Fitting a minibinder to ribosome-binding factor A

A surface crowded with charged and polar groups is hard to grip, because water already satisfies those groups well. This site on ribosome-binding factor A from Hyphomicrobiales mixes acidic and basic side chains with exposed loops and scattered hydrophobic patches. A binder has to replace the hydrogen bonds it takes from water while finding something nonpolar to bury. Every structure and outcome here is a computational prediction, and none is a measurement.

The target sequence: MSRQHHNGGEPSQRMLRVAELVRQVMSELLARGDINDPILTSHVISVPQVRMSPDLKLATIYVMPLGGKDVKEVVQALESHKKYLRGEISQKINMKFAPEIRFRADEAFQQGARIDEILNSDKVKRDTAQPDDEADPSA

The starting design, an 85-residue minibinder: MKKKKGKKFSKKEKEEYKKEREKLIKIIVKIESYLYYLRQEIIKIKEDNDKNRKKYKIYYKIYQPMQEILQIIQILVKIVKKLLN

Predicted complex (target, then binder):
């Protein structure tokens, strides 16, 4: 039996499939808008990512309100409804034991998902902004 | 107090709009899945070379319009819910 251990952090296929199921259910629940909470009903909230723990007992649900406003308030509102949301997720993903859930602001969006910031870098900007207008860069 | 009679839908029309709204919700979920995969591909690009900058441009040219479409559909789903109360 192989005991190799390259890195313990790579997600298994099962972790990825469960994470996507949880993400789809959460995205659907927030799109329906049936949670009677003024913060949740007043924002358009995306669910860009879910990460499962390796034992599948914890789902970390990453969220981002449209425009990136009131992120802390949206996360707090979701946390206040976590028991209800966990029940809805459990019912829809048909797992023997529903994972615990927690909500976080979308960290990947904050690190590398500012695509406009990447495209505004000098290297990318020179590739996109200089067809024939500025064909000869000054250097 | 002035009341404007809002839009009235028959029971049959309300059921049709509820069904269409459900289709739009499923589309939201699918678009978010595609945006997630595109974001993961963008984030994986670590080397700053010409091939990877071209990948950034391609993914961004797809990502940004899809995100705008997602936002429009999400707003529409909210508006339809209010009209159906």
């Amino acid at each position: 039996m192989s005991r190799q251990h390259h890195n313990g952090g790579e997600p298994s296929q099962r972790m990825l499939r469960v994470a996507e199921l949880v993400r789809q259910v959460m995205s659907e629940l927030l799109a329906r808008g049936d949670i009677n909470d003024p913060i949740l009903t007043s924002h358009v909230i995306s669910v860009p990512q879910v990460r499962m723990s390796p034992d599948l007992k914890l789902a970390t649900i990453y969220v981002m309100p449209l425009g990136g406003k009131d992120v802390k308030e949206v996360v707090q509102a979701l946390e206040s409804h976590k028991k209800y949301l966990r029940g809805e997720i459990s019912q829809k993903i048909n797992m023997k034991f529903a994972p615990e859930i927690r909500f976080r602001a979308d960290e990947a969006f904050q690190q590398g998902a500012r695509i406009d910031e990447i495209l505004n870098s000098d290297k990318v900007k020179r590739d996109t902004a200089q067809p024939d207008d500025e064909a000869d860069p000054s250097a | 107090m002035k009341k404007k009679k809002g839009k009235k839908f028959s029971k049959k029309e309300k059921e049709e709009y509820k069904k269409e709204r459900e289709k739009l919700i499923k589309i939201i979920v699918k678009i978010e899945s595609y945006l997630y995969y595109l974001r993961q591909e963008i984030i994986k690009i670590k080397e700053d070379n010409d091939k990877n900058r071209k990948k950034y441009k391609i993914y961004y040219k797809i990502y940004q319009p899809m995100q705008e479409i997602l936002q429009i559909i999400q707003i529409l789903v909210k508006i339809v819910k209010k009209l159906l109360n």

The binder's second helix lies along the target helix bearing R23, S27 and R32, while its third reaches the target loops around V44 and L66. Each variant is built on the best design so far, called the working design, and compared with it.

The first variant, R39H/I43V/Y63Q/K81I, is strongly disfavored by the calculation, and no reliable bound structure emerges. Binder R39 and K81 had formed salt bridges with target D106 and D34. A mostly neutral histidine and a nonpolar isoleucine are poor substitutes for those charges, which may explain the result.

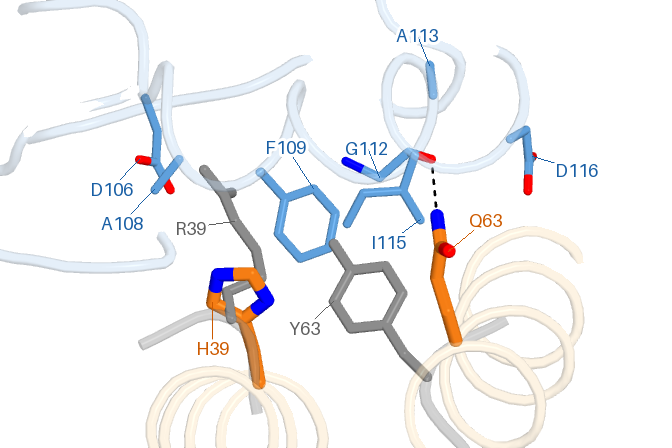
R39H and Y63Q near target D106, F109 and I115, with old side chains in gray, new ones in orange and target residues in blue. Dashes in these pictures mark polar contacts in a single prediction; the discussion ignores those that don't recur across predictions.

V29Y/I43Y/Y60L/V77L is also heavily disfavored, leaving the binder's placement uncertain. Of the residues replaced, only V29 was firmly engaged, against target Q24, S27 and E28. A tyrosine ring may be too bulky there, though the other mutations could contribute.

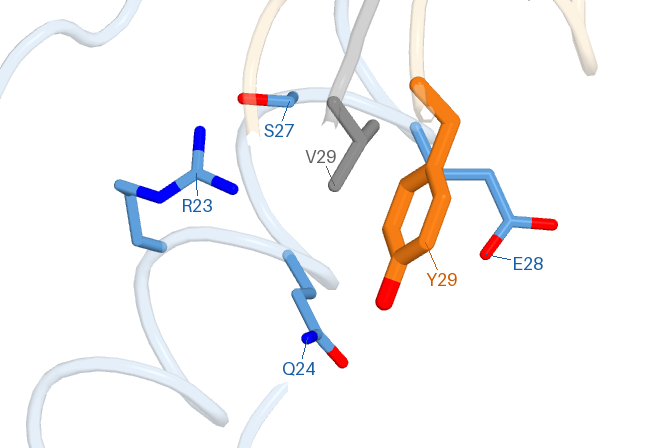
V29Y beside target R23, Q24, S27 and E28.

The calculation strongly disfavors V29N/E32N/R53Y/K78I and cannot settle on a complex. Binder E32 had paired with target R23 and hydrogen bonded to S27 and the V47 backbone, and asparagine has neither its charge nor its reach. Isoleucine likewise cannot replace the hydrogen bonds from binder K78 to the backbone of target T41 and H43.

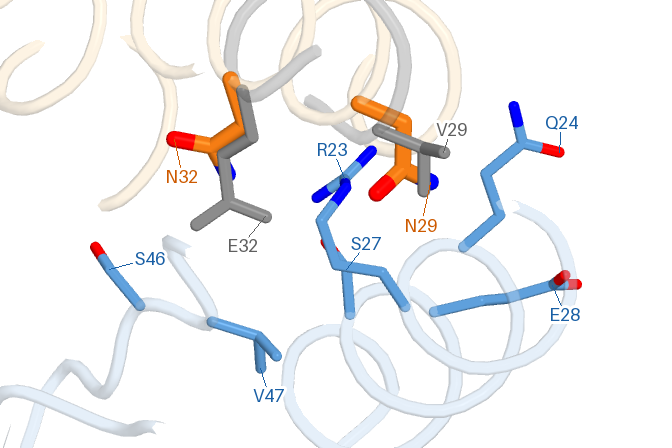
V29N and E32N laid onto the earlier design's pose, near target R23, S27 and V47.

K57E/Y60F/Q71I/K78L is disfavored by a wide margin, again without a dependable structure. Binder Q71 had rested on target L66, and K78 on V44. Nonpolar replacements seem reasonable for such partners, so the old contacts offer no clear explanation.

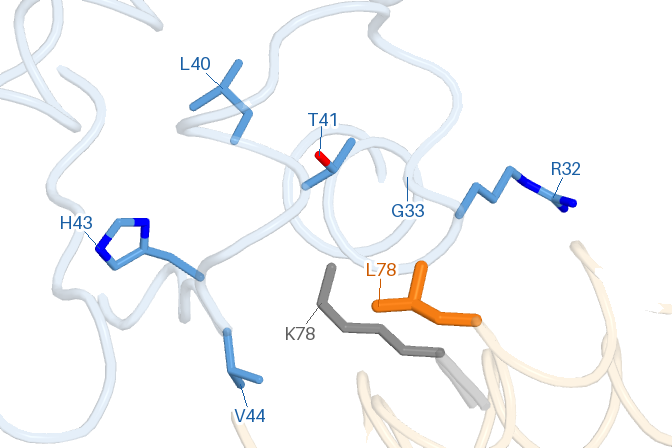
K78L near target T41, H43 and V44.

With E22D/K57E/I58A/Q71V, the design is strongly disfavored and its binding geometry is unresolved. Binder E22 had bridged to target R32, and Q71 had touched L66. K57 and I58 had no lasting target contact, but changing them could affect the binder's own fold.

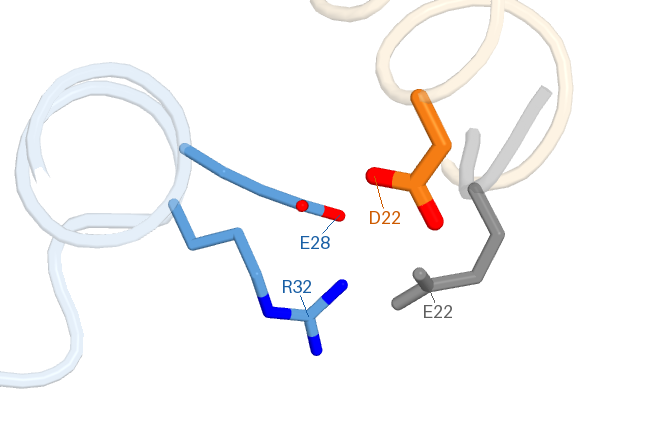
E22D beside target E28 and R32.

I43E on its own is sharply disfavored by the calculation and yields no trustworthy complex. Binder I43 had no stable partner on the target, so lost contacts cannot explain this. Perhaps the new charge finds nothing to pair with in this arrangement.

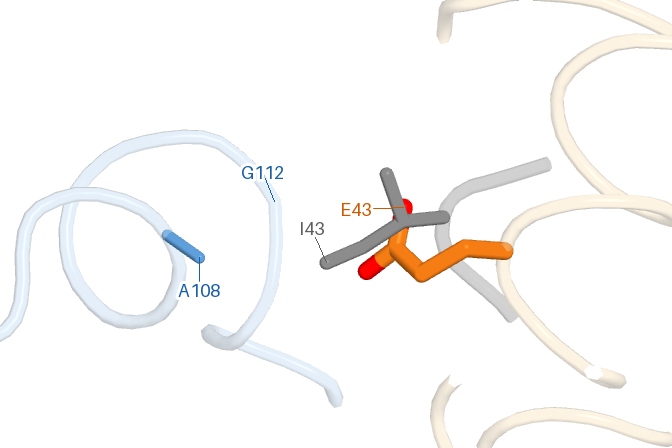
I43E laid onto the earlier design's pose, near target A108 and G112.

E22D/Y36F/Q71V/K78F is favored by the calculation and becomes the working design. The shorter D22 keeps the salt bridge to target R32 without sitting close to the like-charged E28. F36 still meets target Q49, and V71 offers L66 a nonpolar partner. F78 gives up the lysine's backbone hydrogen bonds and lays its ring against target S42 and V44, while binder K81 trades its D34 salt bridge for a hydrogen bond to the A31 backbone. No single mutation can take the credit. E22D and Q71V also appeared in a strongly disfavored variant, so their company matters.

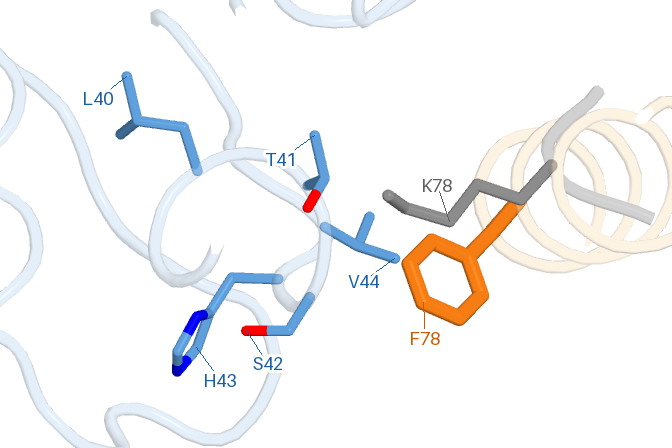
K78F beside target S42, H43 and V44.

The calculation disfavors V71N. Asparagine still touches target L66, but its amide finds no hydrogen bonding partner in a leucine side chain, which suggests that a nonpolar residue suits this position better. A salt bridge from binder R53 to target D122 also disappears.

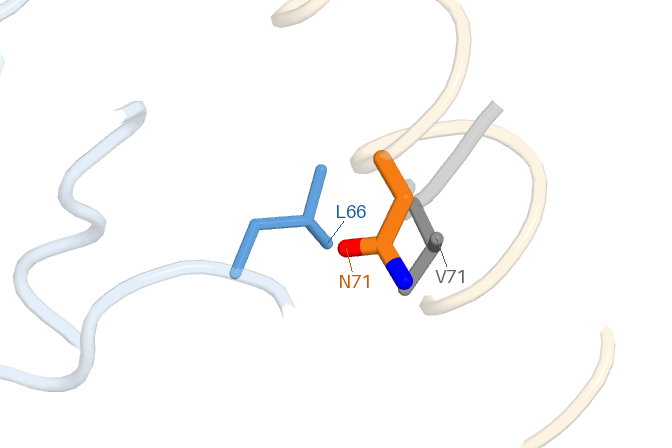
V71N beside target L66.

V29P/F36Y/Q74D/K81H is strongly disfavored. The binder shifts, and although Y36 gains a hydrogen bond to target Q49, binder position 74 loses its bond to S46. H81 only grazes target R32, where lysine had reached the A31 backbone. P29 keeps contact with the target, but a proline in mid-helix may strain the binder.

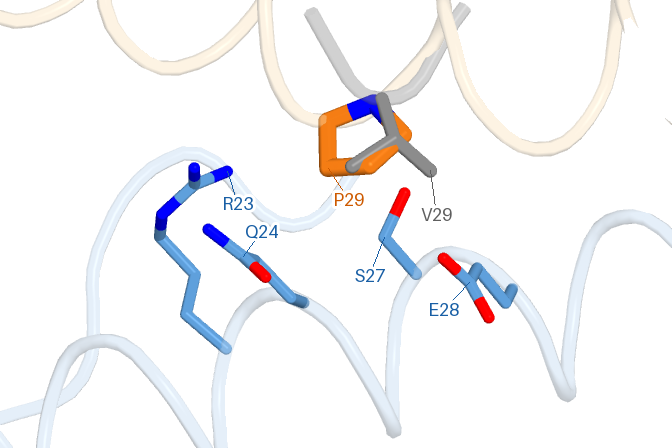
V29P near target R23, Q24 and E28.

R21E/R39K/K57I/I75K is heavily disfavored too, with no convincing placement for the binder. R21E would remove a like-charge pairing with target R32, but I75K puts a charge where isoleucine had covered target L66. Lysine may also bridge to target D106 less well than R39 did.

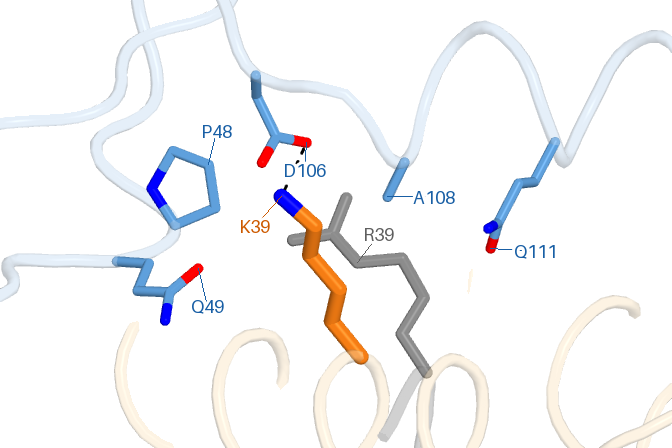
R39K near target Q49 and D106.

The single mutation K81R is favored by the calculation and is carried forward. Lysine had hydrogen bonded to the backbone of target A31. Arginine reaches the backbones of L30, A31 and T41 and lies against R32 and G33, and binder V77 now settles against A31. The broad guanidinium group can donate hydrogen bonds in several directions, which probably suits the carbonyls exposed where this target helix ends.

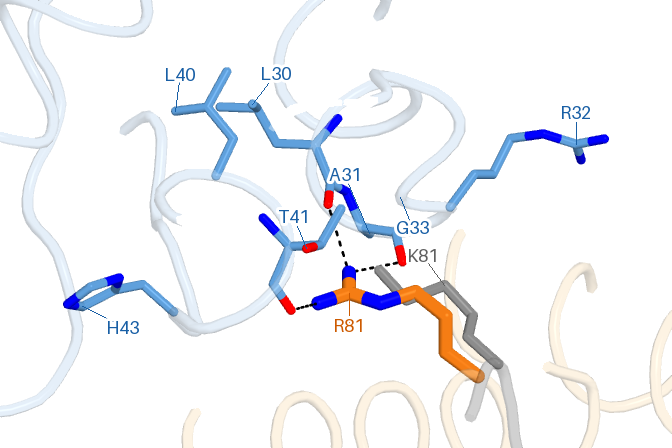
K81R among target L30, A31, R32, G33 and T41.

The calculation strongly disfavors R21K/V29E/E32I/Y63H, and the complex is left undefined. Isoleucine cannot reproduce the polar links from binder E32 to target R23, S27 and V47. V29E also brings a negative charge near target E28, and either change could be costly.

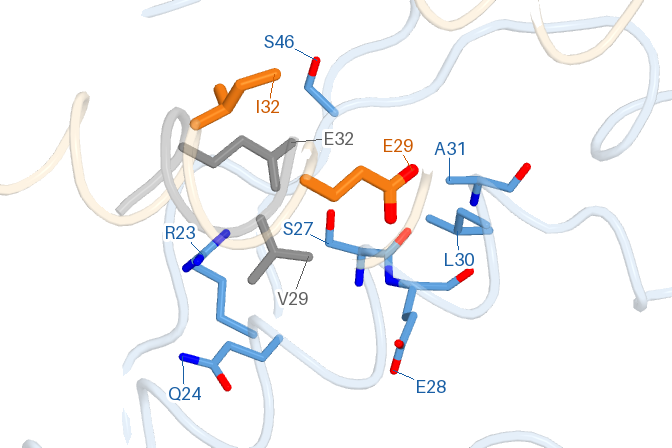
E32I and V29E laid onto the earlier design's pose, near target R23, S27 and E28.

V29L/I43E/Y60K/P65A is favored and becomes the working design. The binder shifts, with L29 now leaning on target E28 rather than R23 and Q24. E43 forms a salt bridge with target R51, and K60 lies against F109 where tyrosine had met L119. Binder F36 spreads onto target L16, E20 and R23, while E32 lets go of the V47 backbone. A65 makes no lasting contact, but removing a proline may regularize the third helix. I43E was strongly disfavored alone on the starting design, so its effect seems to depend on the surrounding sequence, perhaps on a pose that brings R51 within reach.

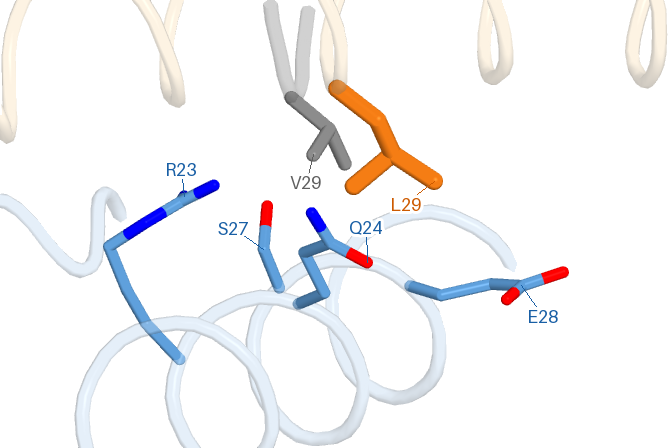
V29L beside target R23, Q24, S27 and E28.

L29Q/Q40N/E68D/R81A is disfavored by a large margin, and the binder moves again. Alanine cannot make the backbone hydrogen bonds of R81. N40 only brushes target L16 and Q49, which the longer Q40 had engaged, and Q29 makes just glancing contact around target E28. Binder F36 and K60 also leave target L16 and F109, respectively.

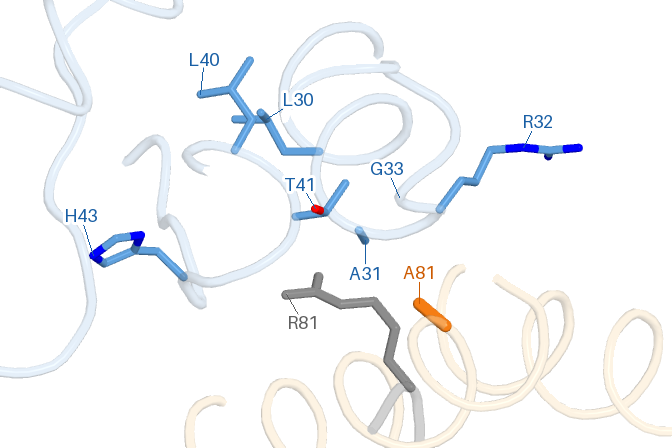
R81A near target L30, A31, R32 and T41.

For D22H/L29Y/F36R/Y63Q, the calculation is strongly unfavorable and finds no credible complex. Histidine cannot supply the negative charge that paired with target R32. F36R replaces a ring nestled among target L16, A19, E20, R23 and Q49 with a positive charge close to R23. Binder Y63, which had lain against target F109, loses its ring as well.

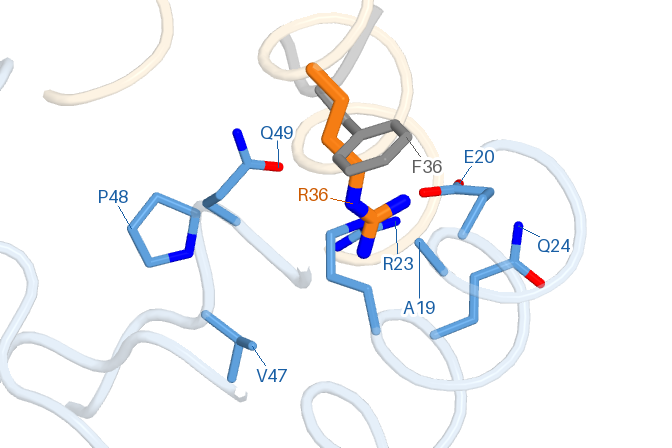
F36R laid onto the earlier design's pose, near target A19, E20, R23 and Q49.

I25V/L29V/Q40Y/N85Q is disfavored by the calculation. V25 adds contact with target E28, and V29 regains R23, Q24 and S27. Y40, however, gives up the glutamine's hold on target L16 and Q49 and only skims E10 and P11. Binder F36 leaves L16, and I42 and K60 leave target F109, though Q67 now reaches it. These losses may outweigh the gains.

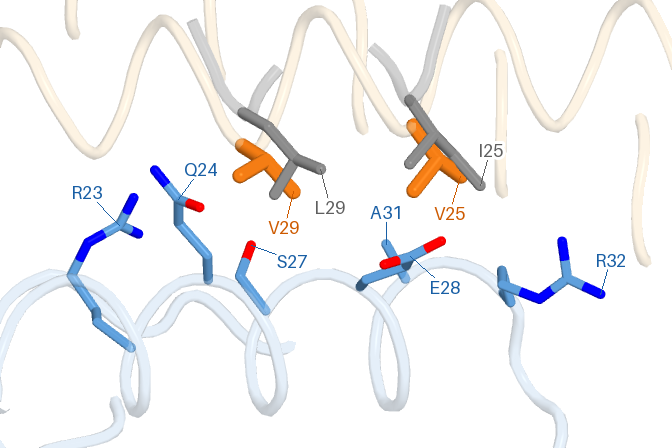
L29V and I25V along target Q24, S27, E28, A31 and R32.

The calculation also disfavors I25V/E32Q/Q40Y/K44E. Q32 still hydrogen bonds to target R23 and S27 but cannot form a salt bridge. Y40 touches target L16 without bonding to Q49, V25 loses target R32, and E44 no longer meets target E10, whose charge it now shares. Binder R39, I42 and K60 all part from target F109, so the cost may be spread across the interface.

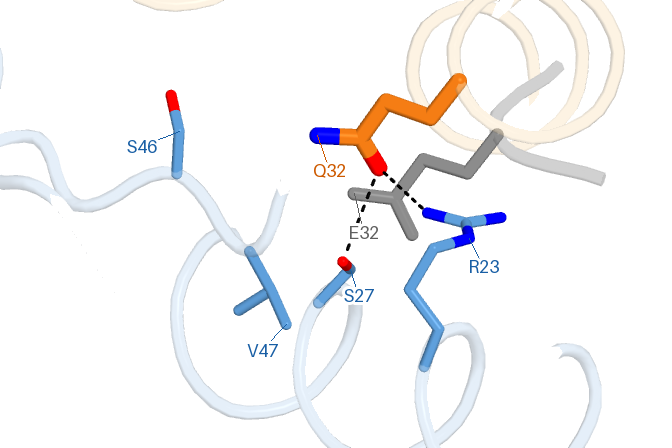
E32Q beside target R23, S27 and V47.

The best design overall carries E22D/V29L/Y36F/I43E/Y60K/P65A/Q71V/K78F/K81R. The calculation strongly favors it over the starting design and predicts its interface with confidence.

Its sequence: MKKKKGKKFSKKEKEEYKKERDKLIKIILKIESYLFYLRQEIEKIKEDNDKNRKKYKIYKKIYQAMQEILVIIQILVFIVRKLLN

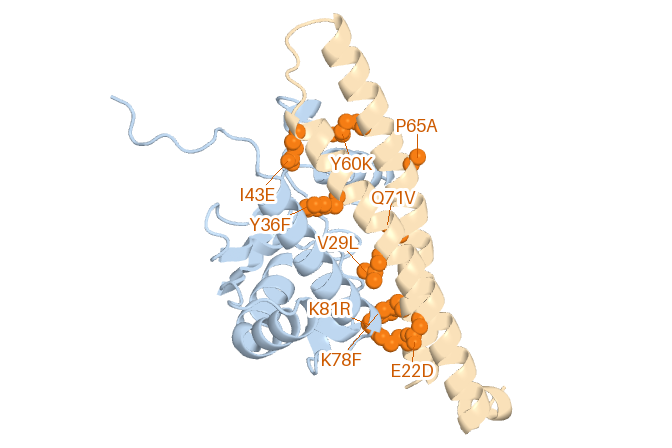
The final complex, with the target in pale blue, the binder in pale orange and side chains that differ from the start as orange spheres.

The predictions favor a binder that matches this surface patch by patch. The clearest evidence comes from single mutations. Binder position 81 prefers arginine to lysine, apparently to reach the backbone of target L30, A31 and T41, and position 71 prefers nonpolar valine to asparagine against target L66.

The other preferences are inferred from grouped mutations. Acidic residues at binder positions 22 and 32 meet target R32 and R23, and arginine at 39 meets D106. Glutamate at 43 can pair with target R51, but only in a suitable context. Phenylalanine at binder position 36 covers the patch from target L16 to R23 and Q49, and another at 78 covers S42 to V44. Aliphatic side chains at binder positions 25 and 29 lie along the target helix, glutamine at 40 spans target L16 and Q49, and R39, I42, K60 and Y63 gather around target F109.

The predictions argue for caution about removing the acid at binder position 32, shortening the side chain at 81, or replacing the glutamine at 40. Aromatic, polar or proline residues at 29 and charges at 36 or 75 appear only in disfavored variants, though always alongside other mutations.